# Refining a nanobody against a Streptomyces acyl carrier protein

The target was an acyl carrier protein from Streptomyces, a member of a family that ferries growing acyl chains between enzymes.

Target sequence: MQSVVDLIQLANLRLGTELTAHDAERELAEVPCWDSVHLLRLVGLLEAELGRPVPVAEVLEARTLDEIWTAASGAVSNASASRAASDTAVSGAASDTAVSAAVPA

Starting nanobody: QVQLQESGGGLVQAGGSLRLSCAASGNISSGLIMGWYRQAPGKEREFVAGIFREYTIYADSVKGRFTISRDNAKNTVYLQMNSLKPEDTAVYYCAAIQTPGGLHYWGQGTQVTVSS

Predicted starting complex, target first:
Amino acid sequence: MQSVVDLIQLANLRLGTELTAHDAERELAEVPCWDSVHLLRLVGLLEAELGRPVPVAEVLEARTLDEIWTAASGAVSNASASRAASDTAVSGAASDTAVSAAVPA
Amino acid sequence: QVQLQESGGGLVQAGGSLRLSCAASGNISSGLIMGWYRQAPGKEREFVAGIFREYTIYADSVKGRFTISRDNAKNTVYLQMNSLKPEDTAVYYCAAIQTPGGLHYWGQGTQVTVSS
Repeated sequence: MQSVVDLIQLANLRLGTELTAHDAERELAEVPCWDSVHLLRLVGLLEAELGRPVPVAEVLEARTLDEIWTAASGAVSNASASRAASDTAVSGAASDTAVSAAVPA
Repeated sequence: QVQLQESGGGLVQAGGSLRLSCAASGNISSGLIMGWYRQAPGKEREFVAGIFREYTIYADSVKGRFTISRDNAKNTVYLQMNSLKPEDTAVYYCAAIQTPGGLHYWGQGTQVTVSS
């Protein structure tokens, strides 16, 4: 998994969404049928794919799929260094595969 | 619109257990993740656990020791804390979280102190 496009493909495959690469920066509040179940399930899927905990606090604050990807991947370009410093402060609290232990409905 | 009241904090010896409660009033139904954060002296507030419907998520540091649950009939969320350690000492805050965007509604906090 190398980009937000791969995250979108994972969401479409596993969560049943119908998103495109154009939706990466779209406000999730404007995505039909997107809700907190999708968000929490996506955290678990990302932890499994990346093999590490994701920073849950930052993911809960995300407004777009690109922001979720940036928080989860730790993807840091030199242009993104200030966001990485913020993520470092929270990454110690991220749960390891905890979403896979969640009780689905 | 959402009001949150924590209870159940106190002093407990290491290895002990404590159960926090968060009573919610107002409209806490369908769109809000309920959760717990904590803040130790001199540290930033950190995420502990969250619940939405049957889905739960935990910070790595509490996984396997803490359990979040809810009682929809009472509009109450619980944090069962087992195998407590001195590093769990903090003010624990209940939160209701509107996603996407992460707007948080906070309770006033309850102190948990774990003595060694």

The site centred on the target's helical residues Ser36, Val37, Leu39, Leu40, Val56 and Leu60, a largely hydrophobic surface met by the binder's three CDR loops and its framework Phe47. Numbering runs sequentially along each chain, without an antibody scheme. All structures and binding effects here were computed, and none was measured in a laboratory.

## Round 1: position 33

Changing isoleucine 33 to proline, in CDR1, was predicted to make binding far worse. The isoleucine had rested against the target's Ser36 and Leu40, whereas the variant could not be placed reliably. Proline lacks a backbone NH and may have distorted the strand. The starting design was kept.

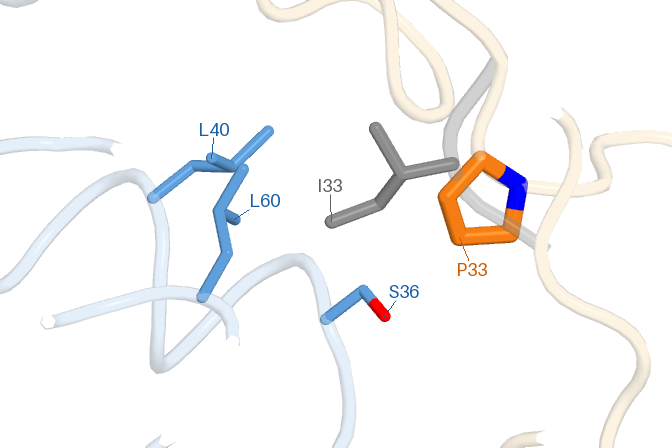
Isoleucine 33 to proline near the target's Ser36, Leu40 and Leu60, with the old side chain gray, the new one orange and target residues blue. In every panel, a dashed line is a polar contact in that particular model; the text goes by what most predictions agree on, which may be fewer bonds.

## Round 2: positions 31, 52, 53 and 104

When glycine 31 to asparagine, phenylalanine 52 to alanine, arginine 53 to glycine and histidine 104 to lysine were introduced, predicted binding improved greatly. In CDR3, Lys104 formed a salt bridge with the target's Glu61, which histidine had only grazed. In CDR2, Ala52 still met the target's Ser36 and Val37, while Gly53 nearly let go of Val37. Asn31 made only light contacts.

The binder shifted, and its Ser30 replaced Thr99 as a hydrogen-bonding partner of the target's Ser36. Charge pairing and reduced bulk may both have helped, but no change was isolated. All four were carried forward.

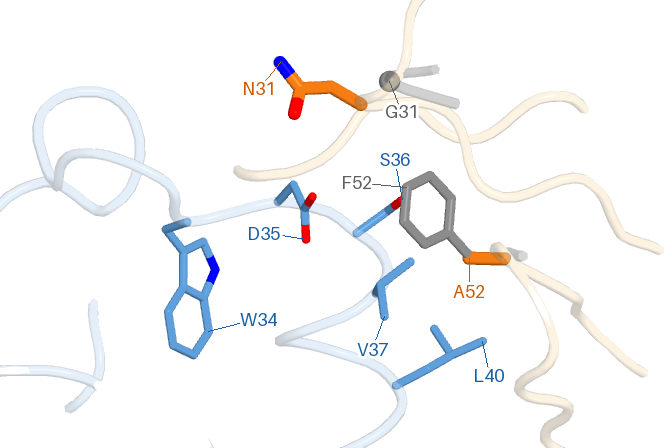
Phenylalanine 52 to alanine and glycine 31 to asparagine, with the target's Trp34, Asp35, Ser36 and Val37.

## Round 3: positions 50 and 102

Modelled binding after glycine 50 to proline and glycine 102 to leucine was far worse than that of the best design so far. Pro50 gained packing on the target's Leu40 and Leu60, while Leu102 merely brushed Arg63. The binder moved, losing Ser30's hydrogen bond and the packing of Ile33 on Leu40 and Phe47 on Leu60. The new side chains may have displaced better contacts, and both were dropped.

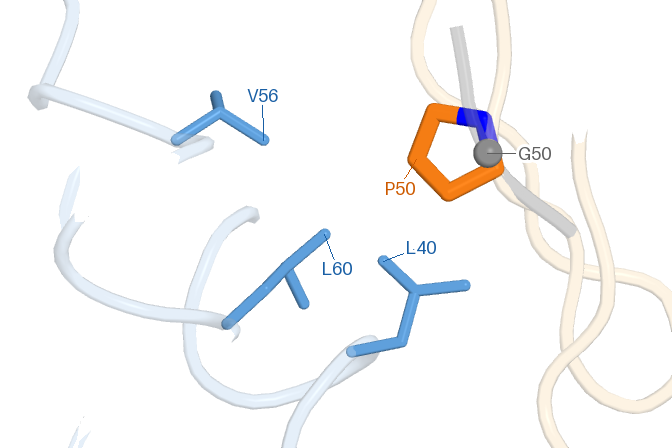
Glycine 50 to proline, with the target's Leu40, Val56 and Leu60.

## Round 4: positions 33 and 99

With isoleucine 33 to valine and threonine 99 to valine, binding rose, according to the model. Val33 preserved the isoleucine's contacts. Thr99 had packed on the target's Leu39, and Val99 also reached Ser36 and Leu60. The binder's Ile97 settled against Leu60 too, and Gly102 bonded to its backbone. Trading a hydroxyl for a methyl plausibly suited these leucines, though Val33 may have contributed. Both changes were kept.

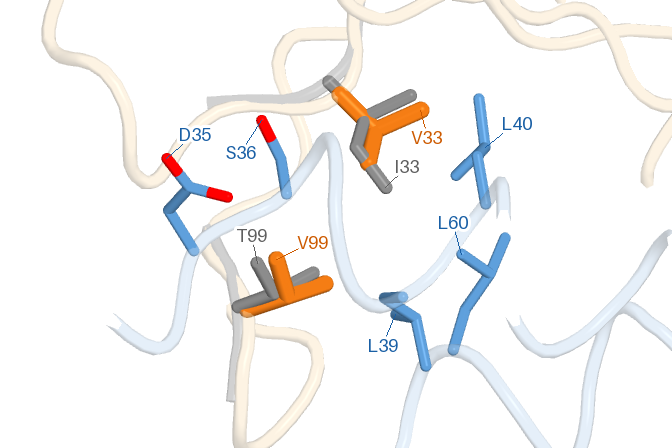
Isoleucine 33 to valine and threonine 99 to valine, with the target's Ser36, Leu39, Leu40 and Leu60.

## Round 5: position 32

Once leucine 32 was changed to threonine, predicted affinity was higher. Both residues made a backbone hydrogen bond to the target's Ser36, and the new contact was elsewhere, between the binder's Pro100 and the target's Arg63. The local contacts did not explain the gain. This became the best design so far.

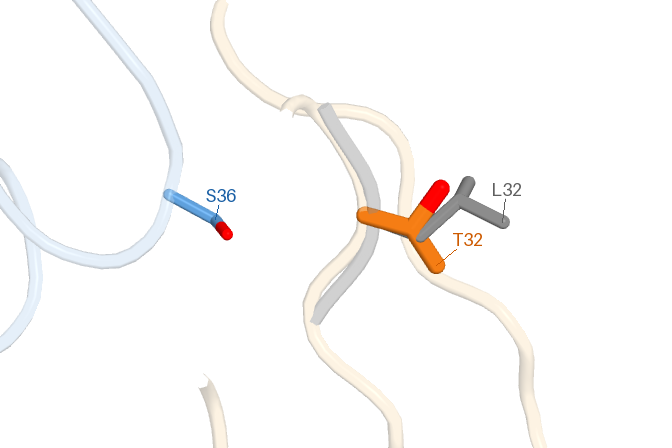
Leucine 32 to threonine, with the target's Ser36.

## Round 6: positions 51 and 52

The mutant combining isoleucine 51 to lysine and alanine 52 to valine was classed as strongly reducing predicted affinity. Position 51 still only skimmed the target's Leu40, and Val52 met Ser36, Val37 and Leu40 as alanine had. However, the binder shifted, and its Ser30 and Thr32 lost hydrogen bonds to Ser36. Crowding at 52 or a poorly accommodated charge at 51 could have been responsible. Neither was kept.

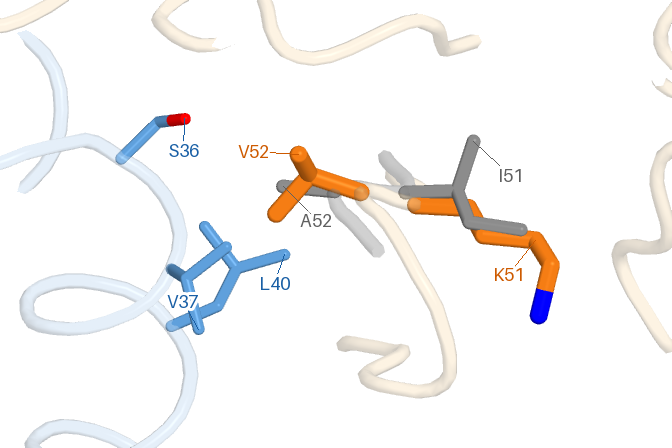
Alanine 52 to valine and isoleucine 51 to lysine, with the target's Ser36, Val37 and Leu40.

## Round 7: positions 30 and 32

For serine 30 to aspartate with threonine 32 to serine, the computed verdict was weaker binding. Both positions still bonded to the target's Ser36, but position 30 lost its backbone-to-backbone link. As the binder moved, Ile57 left the target's Leu60 and Pro100 left Arg63, suggesting that CDR1 helped position the other loops. The pair was discarded.

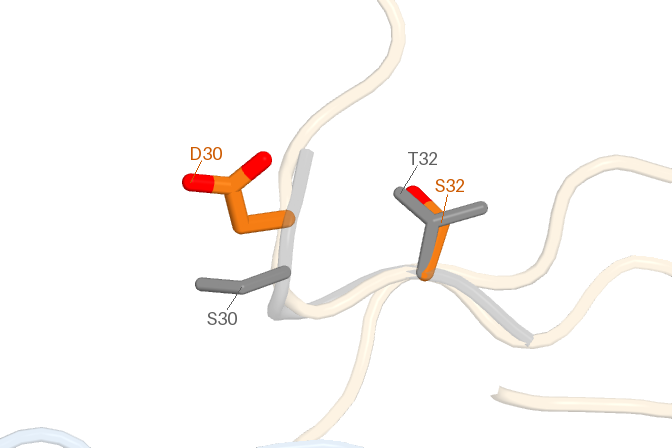
Serine 30 to aspartate and threonine 32 to serine, with no target residue near enough to be drawn.

## Round 8: position 102

When glycine 102 to asparagine entered the best design so far, predicted binding declined sharply. Asn102 lay against the target's Leu60 and Glu61 but gave up glycine's backbone bond to Leu60. The neighbouring Gly101 also lost its bond to the target's Ala62. Together with the earlier leucine, this suggested that the loop fitted best without a side chain here. Glycine stayed.

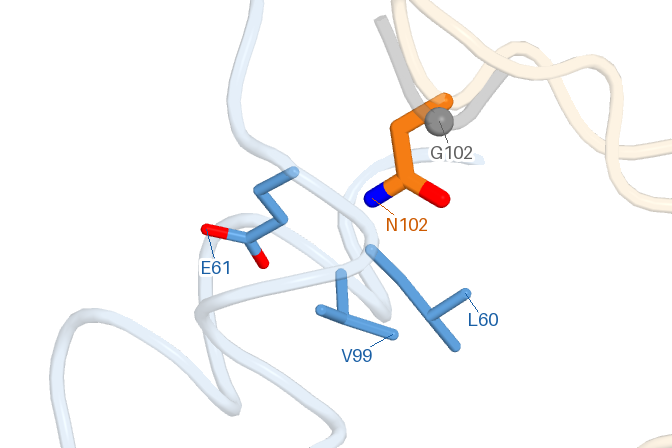
Glycine 102 to asparagine, with the target's Leu60 and Glu61.

## Round 9: positions 32, 55, 57 and 101

After threonine 32 to isoleucine, tyrosine 55 to valine, isoleucine 57 to valine and glycine 101 to arginine, modelled binding was worse than that of the best design so far. The shorter Val55 no longer reached the target's Val37, nor Val57 its Leu60. Arg101 lost the backbone bond to Ala62 and found no lasting partner. Ile32 kept its bond to Ser36, but Ser30 did not. The causes could not be separated, and all four changes were dropped.

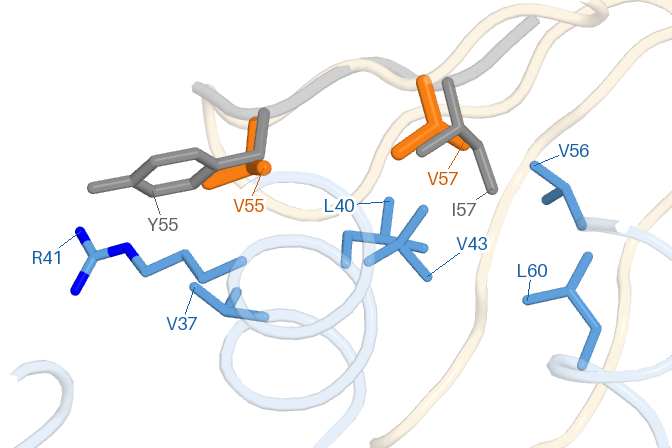
Isoleucine 57 to valine and tyrosine 55 to valine, with the target's Val37, Leu40, Arg41 and Leu60.

## Round 10: position 101

With glycine 101 to asparagine alone, binding dropped steeply in the model. The backbone bond to the target's Ala62 gave way to glancing contacts with Glu61 and Arg63, and the binder's Gly102 lost its bond to Leu60. Glycine can adopt backbone angles difficult for other residues, which this loop may have needed. It was retained.

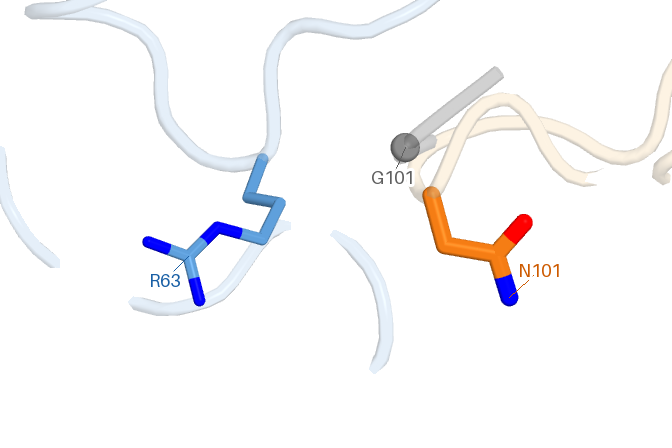
Glycine 101 to asparagine, with the target's Arg63.

## Round 11: position 101

Once glycine 101 became aspartate, expected affinity was much lower. Asp101 just grazed the target's Ala29, the Ala62 bond disappeared, and the binder's Ile57 came off Leu60. Positive, neutral and negative replacements had all lost the Ala62 bond, pointing to shape more than charge. The change was discarded.

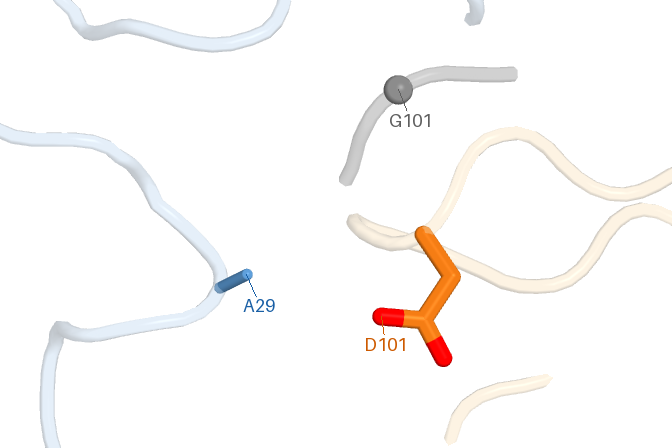
Glycine 101 to aspartate, with the target's Ala29.

## Round 12: positions 55, 56, 101 and 105

Tyrosine 55 to tryptophan, threonine 56 to lysine, glycine 101 to leucine and tyrosine 105 to arginine were together classed as reducing predicted affinity. Trp55 kept the target's Leu40 and Arg41 but lost Val37. Leu101 exchanged the Ala62 bond for packing on Arg63. Positions 56 and 105 had little or no target contact before or after. The losses at 55 and 101 were plausible causes, and nothing was carried forward.

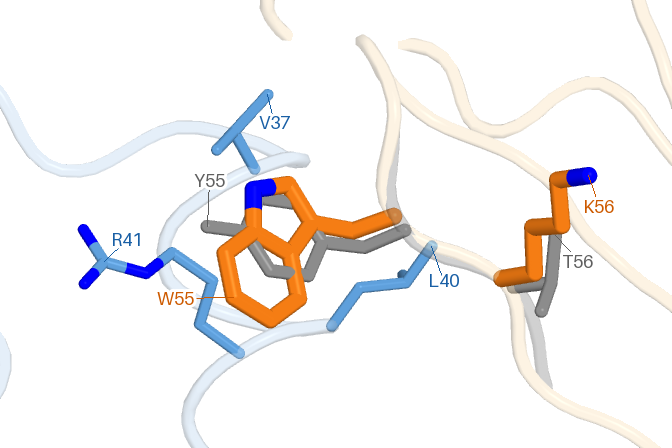
Tyrosine 55 to tryptophan and threonine 56 to lysine, with the target's Val37, Leu40 and Arg41.

## Round 13: positions 50 and 51

For glycine 50 to phenylalanine with isoleucine 51 to methionine, the prediction was poorer binding. Phe50 reached the target's Val56, Ala57 and Leu60, while Met51 stayed peripheral. The binder shifted, its Phe47 and Ile57 left Leu60, and its Lys63 lost a salt bridge with the target's Glu47. As with proline, filling the space at 50 seemed to displace existing contacts. Both changes were dropped.

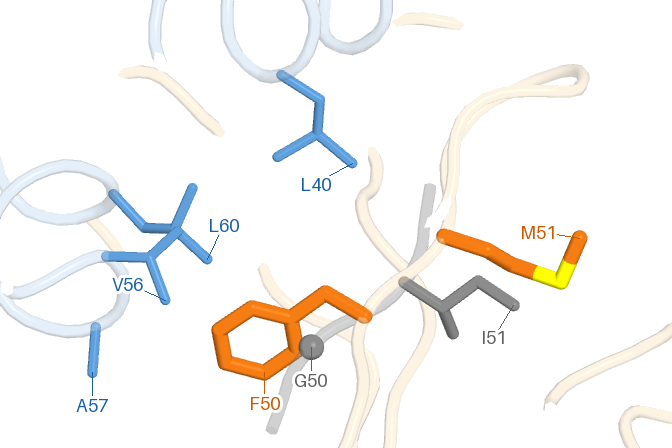
Glycine 50 to phenylalanine and isoleucine 51 to methionine, with the target's Leu40, Val56, Ala57 and Leu60.

## Round 14: positions 31, 32, 52 and 101

When asparagine 31 to glycine, threonine 32 to asparagine, alanine 52 to phenylalanine and glycine 101 to arginine were introduced, predicted binding fell heavily. No dependable binding arrangement emerged, so new contacts could not be read. The set disturbed residues facing the target's Ser36 and removed the glycine bonded to Ala62, and either could have mattered. It was discarded.

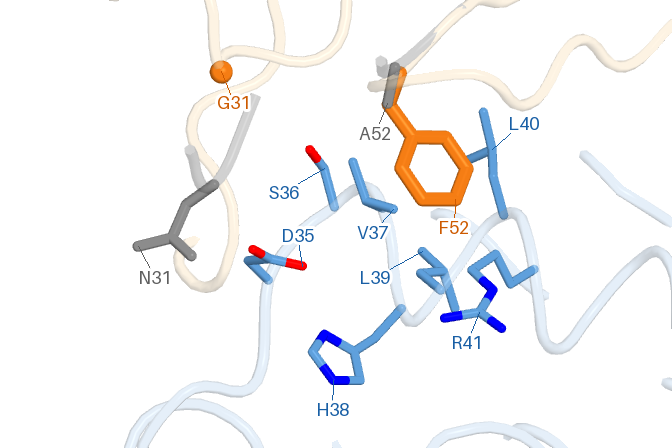
Alanine 52 to phenylalanine and asparagine 31 to glycine, with the target's Asp35, Ser36, Val37 and Leu40.

## Round 15: positions 55 and 100

Computed binding after tyrosine 55 to methionine and proline 100 to glutamate was far below that of the best design so far, and the binder's placement became uncertain. Tyr55 had covered the target's Val37, Leu40 and Arg41, and Pro100 its Leu28, Ala29 and Arg63. Replacing rings with flexible side chains may have loosened either patch. Neither change was kept.

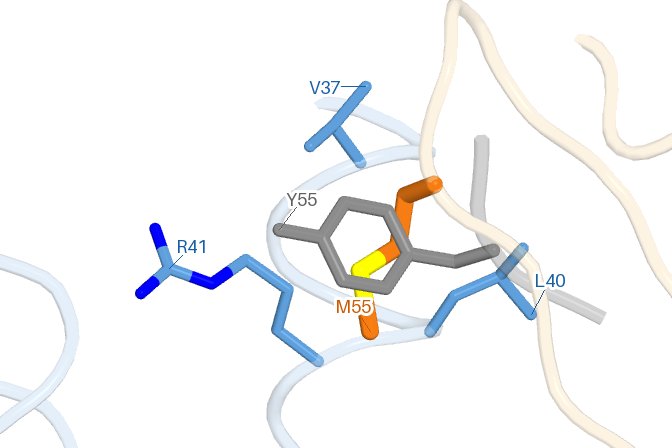
Tyrosine 55 to methionine, with the target's Val37, Leu40 and Arg41.

## Round 16: position 33

With valine 33 to arginine, modelled binding dropped sharply. Valine had packed on the target's Leu40, whereas arginine reached over to Leu60 and bonded to its backbone. The binder shifted, Ser30 and Thr32 lost bonds to the target's Ser36, and framework Asp60 left the target's Pro53. A long, charged side chain apparently fitted poorly among the leucines. Valine stayed.

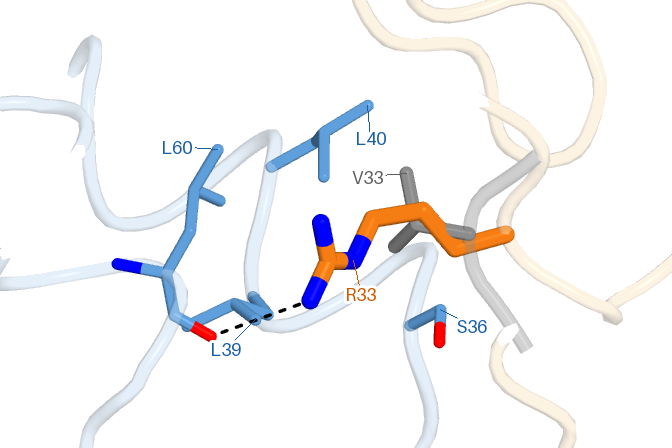
Valine 33 to arginine, with the target's Ser36, Leu39, Leu40 and Leu60.

## The resulting design

The best design overall came from round 5 and combined the changes of rounds 2, 4 and 5. It was predicted to bind far better than the start, with a confidently modelled interface.

Final nanobody: QVQLQESGGGLVQAGGSLRLSCAASGNISSNTVMGWYRQAPGKEREFVAGIAGEYTIYADSVKGRFTISRDNAKNTVYLQMNSLKPEDTAVYYCAAIQVPGGLKYWGQGTQVTVSS

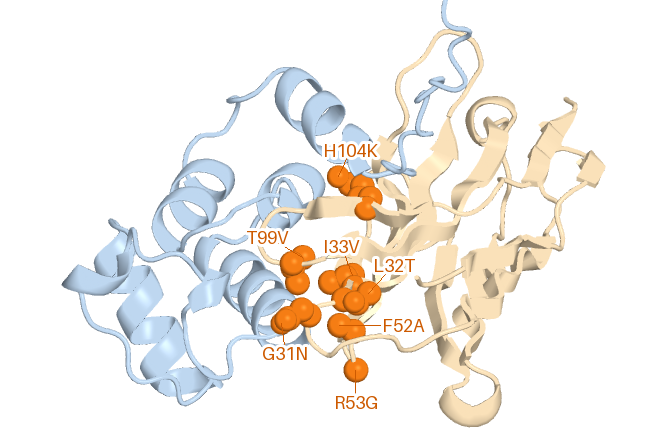
The whole final complex, with the target pale blue, the binder pale orange and side chains that differ from the start as orange spheres.

## What this target wants from a binder

The predictions favored hydrophobic cover for the target's Leu39, Leu40, Val56 and Leu60, supplied by the binder's Val33, Phe47, Ile57 and Val99. A small Ala52 and an aromatic Tyr55 covered the target's Val37, and Pro100 lay against its Leu28, Ala29 and Arg63.

Around this core they favored backbone hydrogen bonds, from the binder's Ser30 and Thr32 to the target's Ser36, and from Gly101 and Gly102 to Ala62 and Leu60, respectively. The binder's Lys63 and Lys104 supplied positive charges opposite the target's Glu47 and Glu61.

The clearest things to avoid were proline or arginine at binder position 33 and replacements for the glycines at 101 and 102. Added bulk at 50 or 52 and substitutes for Tyr55 were also disfavored, though tested only alongside other changes. New contacts generally did not pay in these models when they cost the backbone bonds or packing already in place.